# Fitting a nanobody to a helix-turn-helix protein

A phenylalanine, the only aromatic residue in the binding site, projects from a helix of the target, a helix-turn-helix domain-containing protein from the Terrabacteria group. The binder is a nanobody. All structures and binding effects here are computed rather than measured, so they may be mistaken.

Target sequence: MADELEAAFGQVVRQLRESKGMSQEELSFACGRHRTYISLIERGKNSPSMRTLWMLADALGVRPDELVRVTVDRLGG

Starting nanobody: QVQLVETGGGLVQPGGSLRLSCTASGFTLSDYLNTWYRQAPGKQRELVAVILQSSGITNYTDSVRGRFTISRDNTKNMVYLQMNSLKPEDTAVYYCNVLGGNSWGQGTQVTVSS

That phenylalanine, Phe29, meets the nanobody's framework and CDR2, one of its three binding loops. CDR2 also reaches target Asp58, while CDR1 meets target Ala59 and CDR3 meets target Met22 and Glu26. All mutations are in the nanobody, and each design is compared with the parent sequence, the best one so far.

## CDR2 and the neighboring loops

What happens with glycine in place of Ser55, a CDR2 residue whose backbone and side chain both hydrogen-bond to target Asp58?

Prediction: Computed affinity is much lower, and no reliable binding pose emerges. Glycine has no hydroxyl to offer the aspartate and may also loosen the loop.

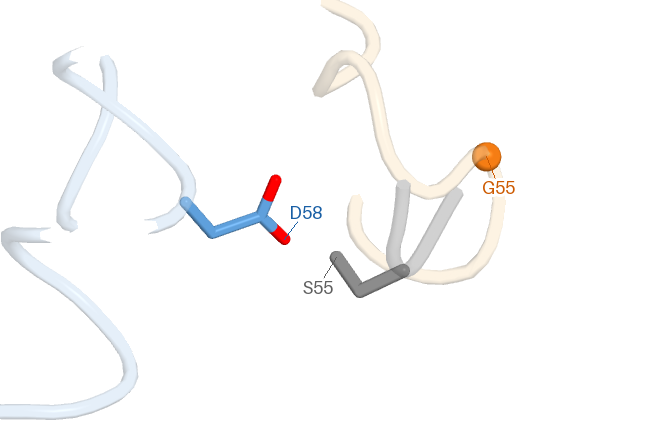
Glycine in place of Ser55, overlaid on the parent pose near target Asp58, with the old side chain gray, the new residue orange and the target blue. Throughout, dashed lines are the polar contacts of just the one model drawn; the text follows the consensus of the predictions, so the two can differ.

CDR2's Val50 rests on target Phe29, the Ser54 backbone bonds to target Asp58, and CDR3's Gly100 grazes the target. What comes of glycine in place of Val50, leucine in place of Ser54 and tyrosine in place of Gly100?

Prediction: The design has lower predicted affinity and an uncertain pose. Lost packing on the aromatic ring could contribute, but the mutations cannot be separated.

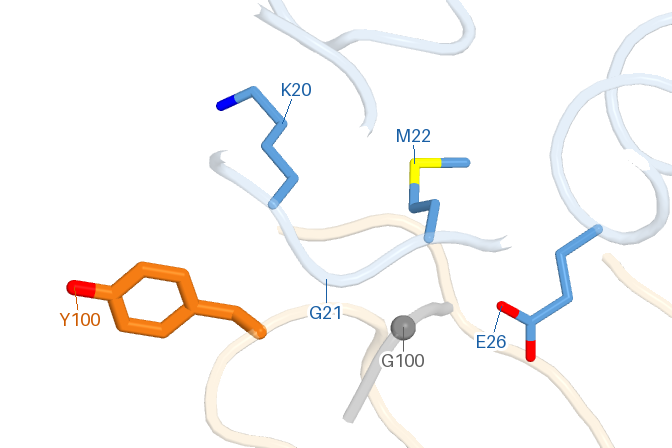
Tyrosine in place of Gly100, overlaid on the parent pose beside target Lys20, Gly21, Met22 and Glu26.

What about leucine in place of Ile57, a CDR2 residue that only brushes target Met55?

Prediction: Modelled affinity is about the same, and the parent sequence stays. Leucine makes no lasting contact, suggesting that the original touch adds little.

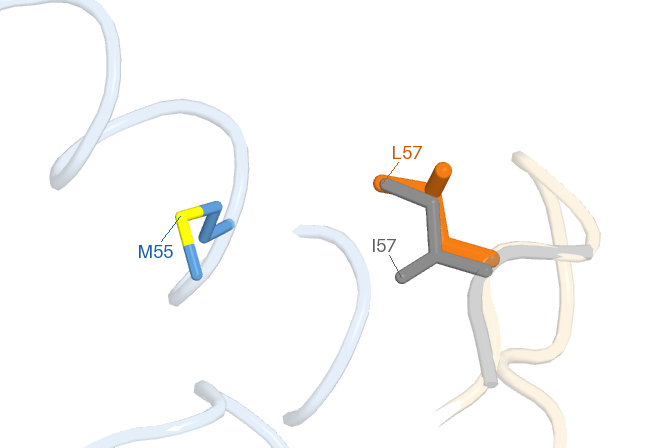
Leucine in place of Ile57, near target Met55.

CDR1's Leu33 lies against target Ala59, and CDR3's Leu99 against target Met22 and Glu26. CDR2's Asn59 bonds to the backbone of target Phe29 and meets target Gly32. How does a design fare with phenylalanine in place of Leu33, glycine in place of Asn59 and asparagine in place of Leu99?

Prediction: Expected affinity is far lower, with no dependable pose. Contacts in every loop are altered together, so crowding, lost bonding and lost nonpolar packing are all possible causes.

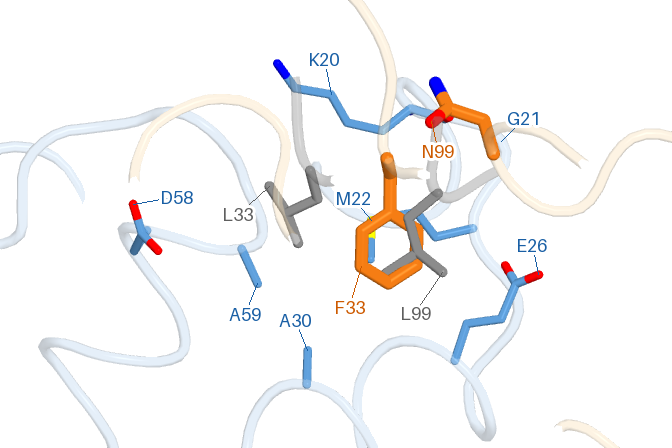
Asparagine in place of Leu99 and phenylalanine in place of Leu33, with target residues including Met22, Glu26 and Ala59.

What follows from leucine in place of Ile57, serine in place of Asn59 and threonine in place of Gly100? Of the old residues, only Asn59 makes firm contact, at target Phe29 and Gly32.

Prediction: Much lower affinity is computed, and the complex is poorly defined. Leucine alone is neutral, which points toward the shorter serine, the branched threonine or the combination.

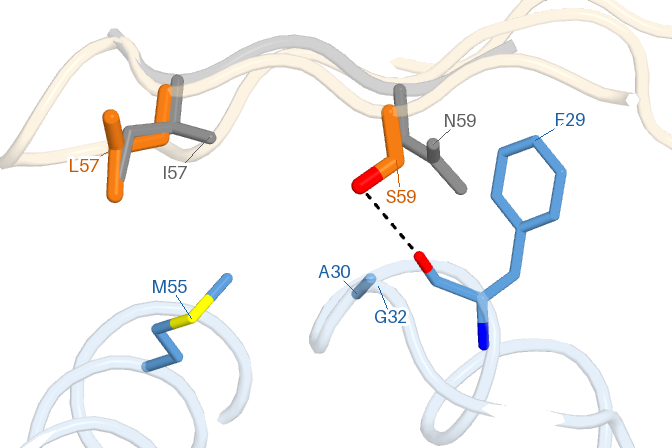
Serine in place of Asn59 and leucine in place of Ile57, with target Phe29, Ala30, Gly32 and Met55.

And tyrosine in place of Ser54, leucine in place of Asn59 and tyrosine in place of Gly100, at the contacts with target Asp58, Phe29 and the Lys20 region respectively?

Prediction: Modelled affinity is far lower, and the nanobody cannot be placed with confidence. Leucine's side chain cannot hydrogen-bond and the tyrosines need room, though no single cause is isolated.

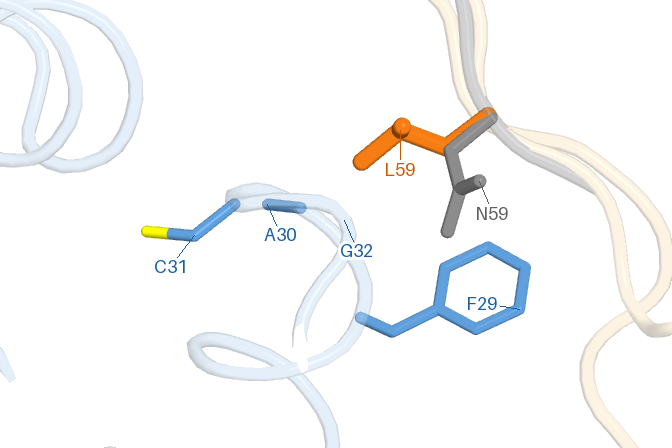
Leucine in place of Asn59, overlaid on the parent pose by target Phe29, Ala30, Cys31 and Gly32.

CDR1's Thr28 has no stable target contact, Ile57 skims target Met55, and Asn59 bonds to target Phe29. What results from serine in place of Thr28, threonine in place of Ile57 and glutamine in place of Asn59?

Prediction: Computed affinity is higher, and this design becomes the parent sequence. Ser28 and Thr57 engage the target as little as their predecessors. Gln59 gives up the hydrogen bond but lies across target Phe29, Ala30 and Gly32. Its longer reach may help, although the gain belongs to the three mutations together.

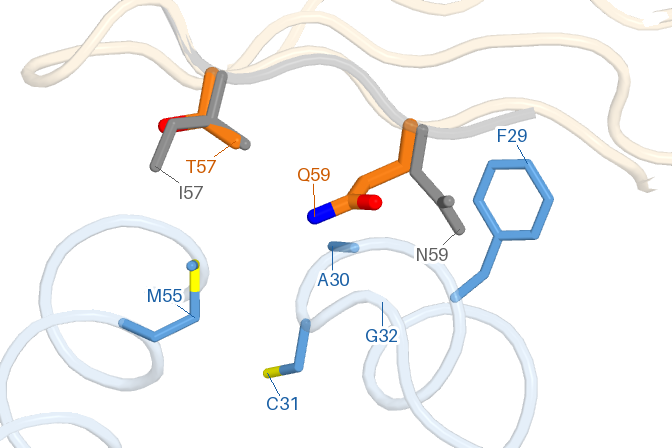
Glutamine in place of Asn59 and threonine in place of Ile57, with target Phe29, Ala30, Gly32 and Met55.

Within CDR2, Gln53 grazes target Asp58 and Gly61, Ser55 bonds to that aspartate, and Thr57 brushes target Met55. What about glycine in place of Gln53, threonine in place of Ser55 and glutamate in place of Thr57?

Prediction: The result is much lower predicted affinity, without a trustworthy pose. Threonine keeps a hydroxyl, but its methyl group, a looser loop or added negative charge near the aspartate might each interfere.

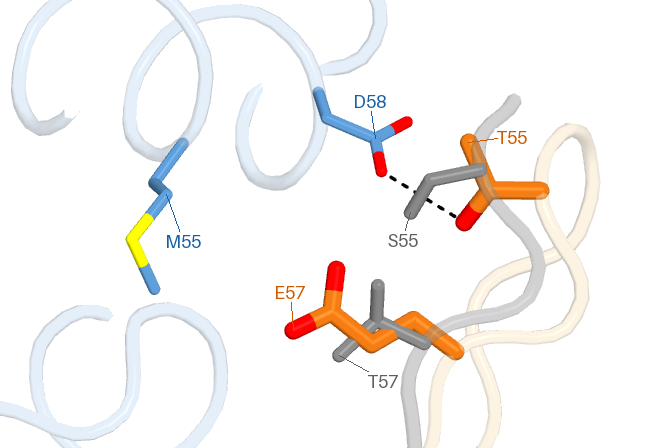
Threonine in place of Ser55 and glutamate in place of Thr57, with target Met55 and Asp58.

## Around target Lys20 and Ala59

What is the effect of alanine in place of Gly100, which lightly touches target Lys20, Gly21, Met22 and Glu26?

Prediction: Affinity is predicted to be lower. Ala100 brushes only target Lys20 and Gly21, although Leu33 gains contact with target Met22 and Leu52 with target Ala59. CDR3 may need glycine's small size or backbone freedom here.

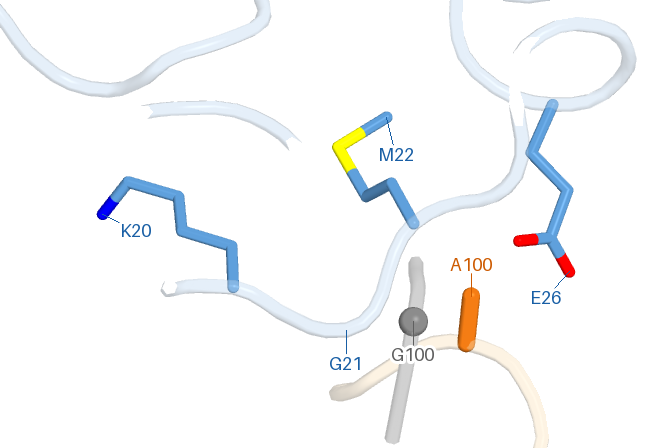
Alanine in place of Gly100, with target Lys20, Gly21, Met22 and Glu26.

How does isoleucine in place of Leu33, which rests against target Ala59, compare?

Prediction: Computed affinity is essentially unchanged, so the mutation is not kept. Isoleucine meets the same alanine, and framework Thr61 gains contact with target Phe29. These equally sized nonpolar side chains seem interchangeable here.

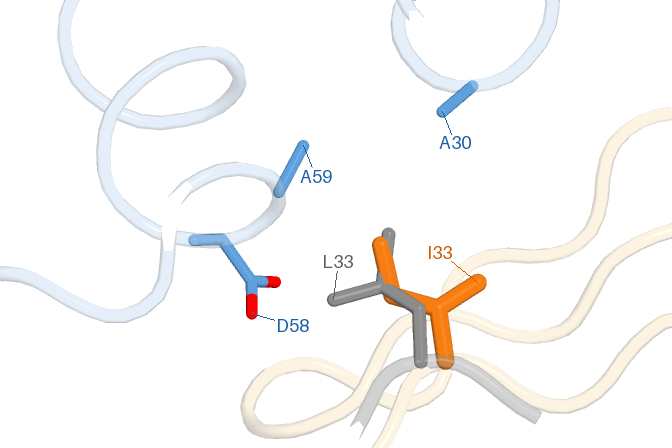
Isoleucine in place of Leu33, with target Ala30, Asp58 and Ala59.

Gln53 and Ser55 face target Asp58, while Leu99 covers target Met22 and Glu26. What happens with arginine in place of Gln53, histidine in place of Ser55 and tryptophan in place of Leu99?

Prediction: Lower affinity is expected. Arg53 only skims target Asp58, Gly61 and Val62, His55 loses serine's hydrogen bonds, and Trp99 leans on target Lys20 instead of leucine's partners. The lost contacts probably outweigh the new ones.

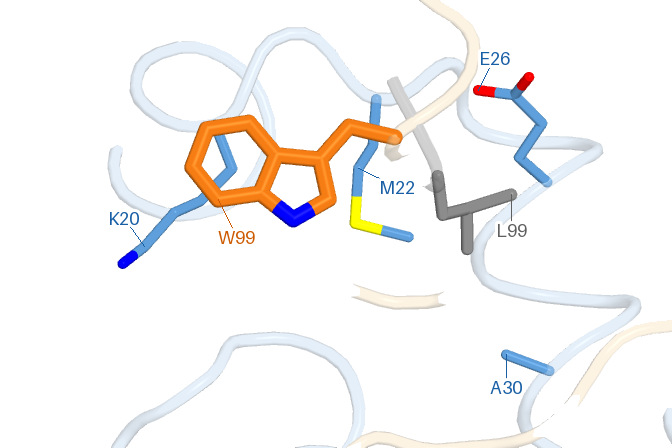
Tryptophan in place of Leu99, with target Lys20, Met22, Glu26 and Ala30.

What about alanine in place of Leu33, again at the contact with target Ala59?

Prediction: Modelled affinity is much higher, making this the parent sequence. Ala33 itself has no steady contact, but Leu52 shifts its packing from target Ala30 to target Ala59, and Thr61 meets target Phe29. Removing bulk may let CDR2 seat better. Both new contacts also appear in designs that do not improve, so they cannot alone explain the gain.

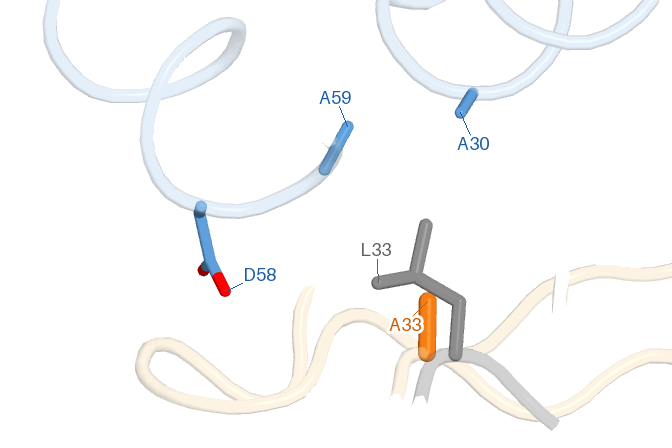
Alanine in place of Leu33, with target Ala30, Asp58 and Ala59.

## Across the target's helices

Ser28 and Ala33 make no lasting contact, while Gln59 spans target Phe29, Ala30 and Gly32. What comes of threonine in place of Ser28, asparagine in place of Ala33 and asparagine in place of Gln59?

Prediction: This design has far lower computed affinity. Asn33 hydrogen-bonds to the backbone of target Ala59, and Asn59 to that of target Ala30. However, the parent's bond from the Gln53 backbone to target Asp58 disappears, as does Thr61's contact with target Phe29. The new bonds may come at the expense of overall fit.

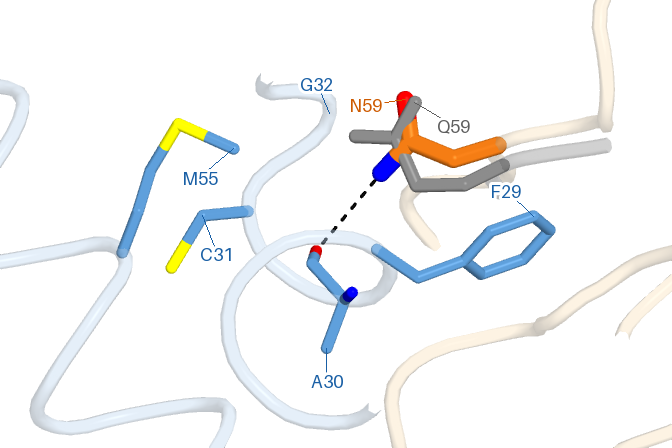
Asparagine in place of Gln59, with target Phe29, Ala30, Cys31 and Gly32.

What does isoleucine in place of Leu52 do, where CDR2 presses against target Asp58 and Ala59?

Prediction: Expected affinity is much lower. Isoleucine keeps both partners, and Ser54 gains a hydrogen bond to target Asp58 while the Gln53 backbone loses its own. Branching nearer the backbone may distort the loop, though the contacts hardly explain so large a drop.

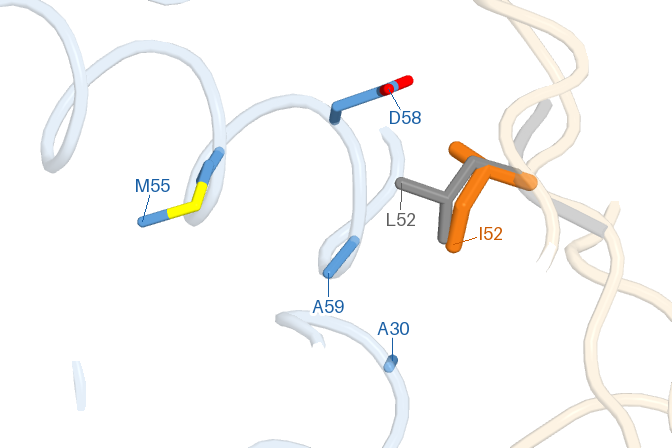
Isoleucine in place of Leu52, with target Ala30, Met55, Asp58 and Ala59.

How about arginine in place of Gly100, at CDR3's light contact with target Lys20 and its neighbors?

Prediction: Far lower affinity is modelled. Arg100 lies against target Lys20 and Met22, bringing positive charges together, and Thr61 leaves target Phe29. Repulsion probably adds to the cost of replacing glycine already seen with alanine.

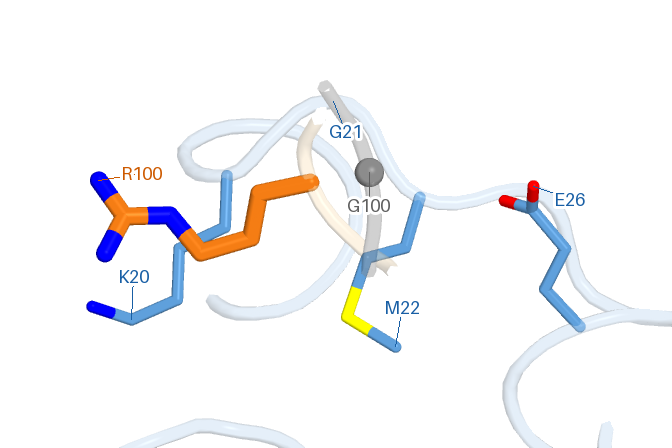
Arginine in place of Gly100, with target Lys20, Gly21, Met22 and Glu26.

What follows from tyrosine in place of Val50, which sits against target Phe29 and Ala30?

Prediction: Computed affinity is much lower, and no convincing pose is found. The large ring probably cannot fit a space that suits valine.

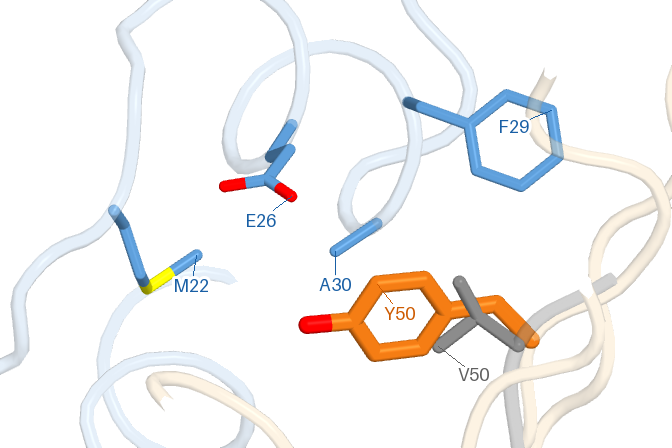
Tyrosine in place of Val50, with target Met22, Glu26, Phe29 and Ala30.

## The whole interface

The best design carries serine in place of Thr28, alanine in place of Leu33, threonine in place of Ile57 and glutamine in place of Asn59. Its predicted affinity is much higher than the starting nanobody's, and its interface is modelled with confidence.

Final nanobody: QVQLVETGGGLVQPGGSLRLSCTASGFSLSDYANTWYRQAPGKQRELVAVILQSSGTTQYTDSVRGRFTISRDNTKNMVYLQMNSLKPEDTAVYYCNVLGGNSWGQGTQVTVSS

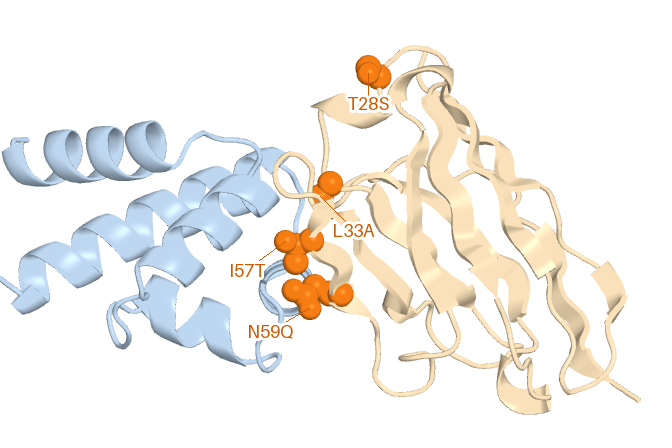
The final complex, with the target pale blue, the nanobody pale orange and the mutated side chains as orange spheres.

The predictions favor a binder that surrounds target Phe29 with the nonaromatic side chains of Leu47, Val50, Gln59 and Thr61. Target Asp58 takes hydrogen bonds from the nanobody backbone at positions 53 to 55 and from the small hydroxyl side chain of Ser55, with Leu52 packed alongside. Target Glu26 takes a hydrogen bond from framework Tyr37, while nonpolar Leu99 covers it and target Met22.

They also favor small residues beside these contacts: alanine at nanobody position 33 and glycine at 100. Single mutations argue against glycine at 55, isoleucine at 52, tyrosine at 50, and a side chain at 100, especially a positive one near target Lys20. The preference for glutamine at 59 is less certain, because it never changes alone.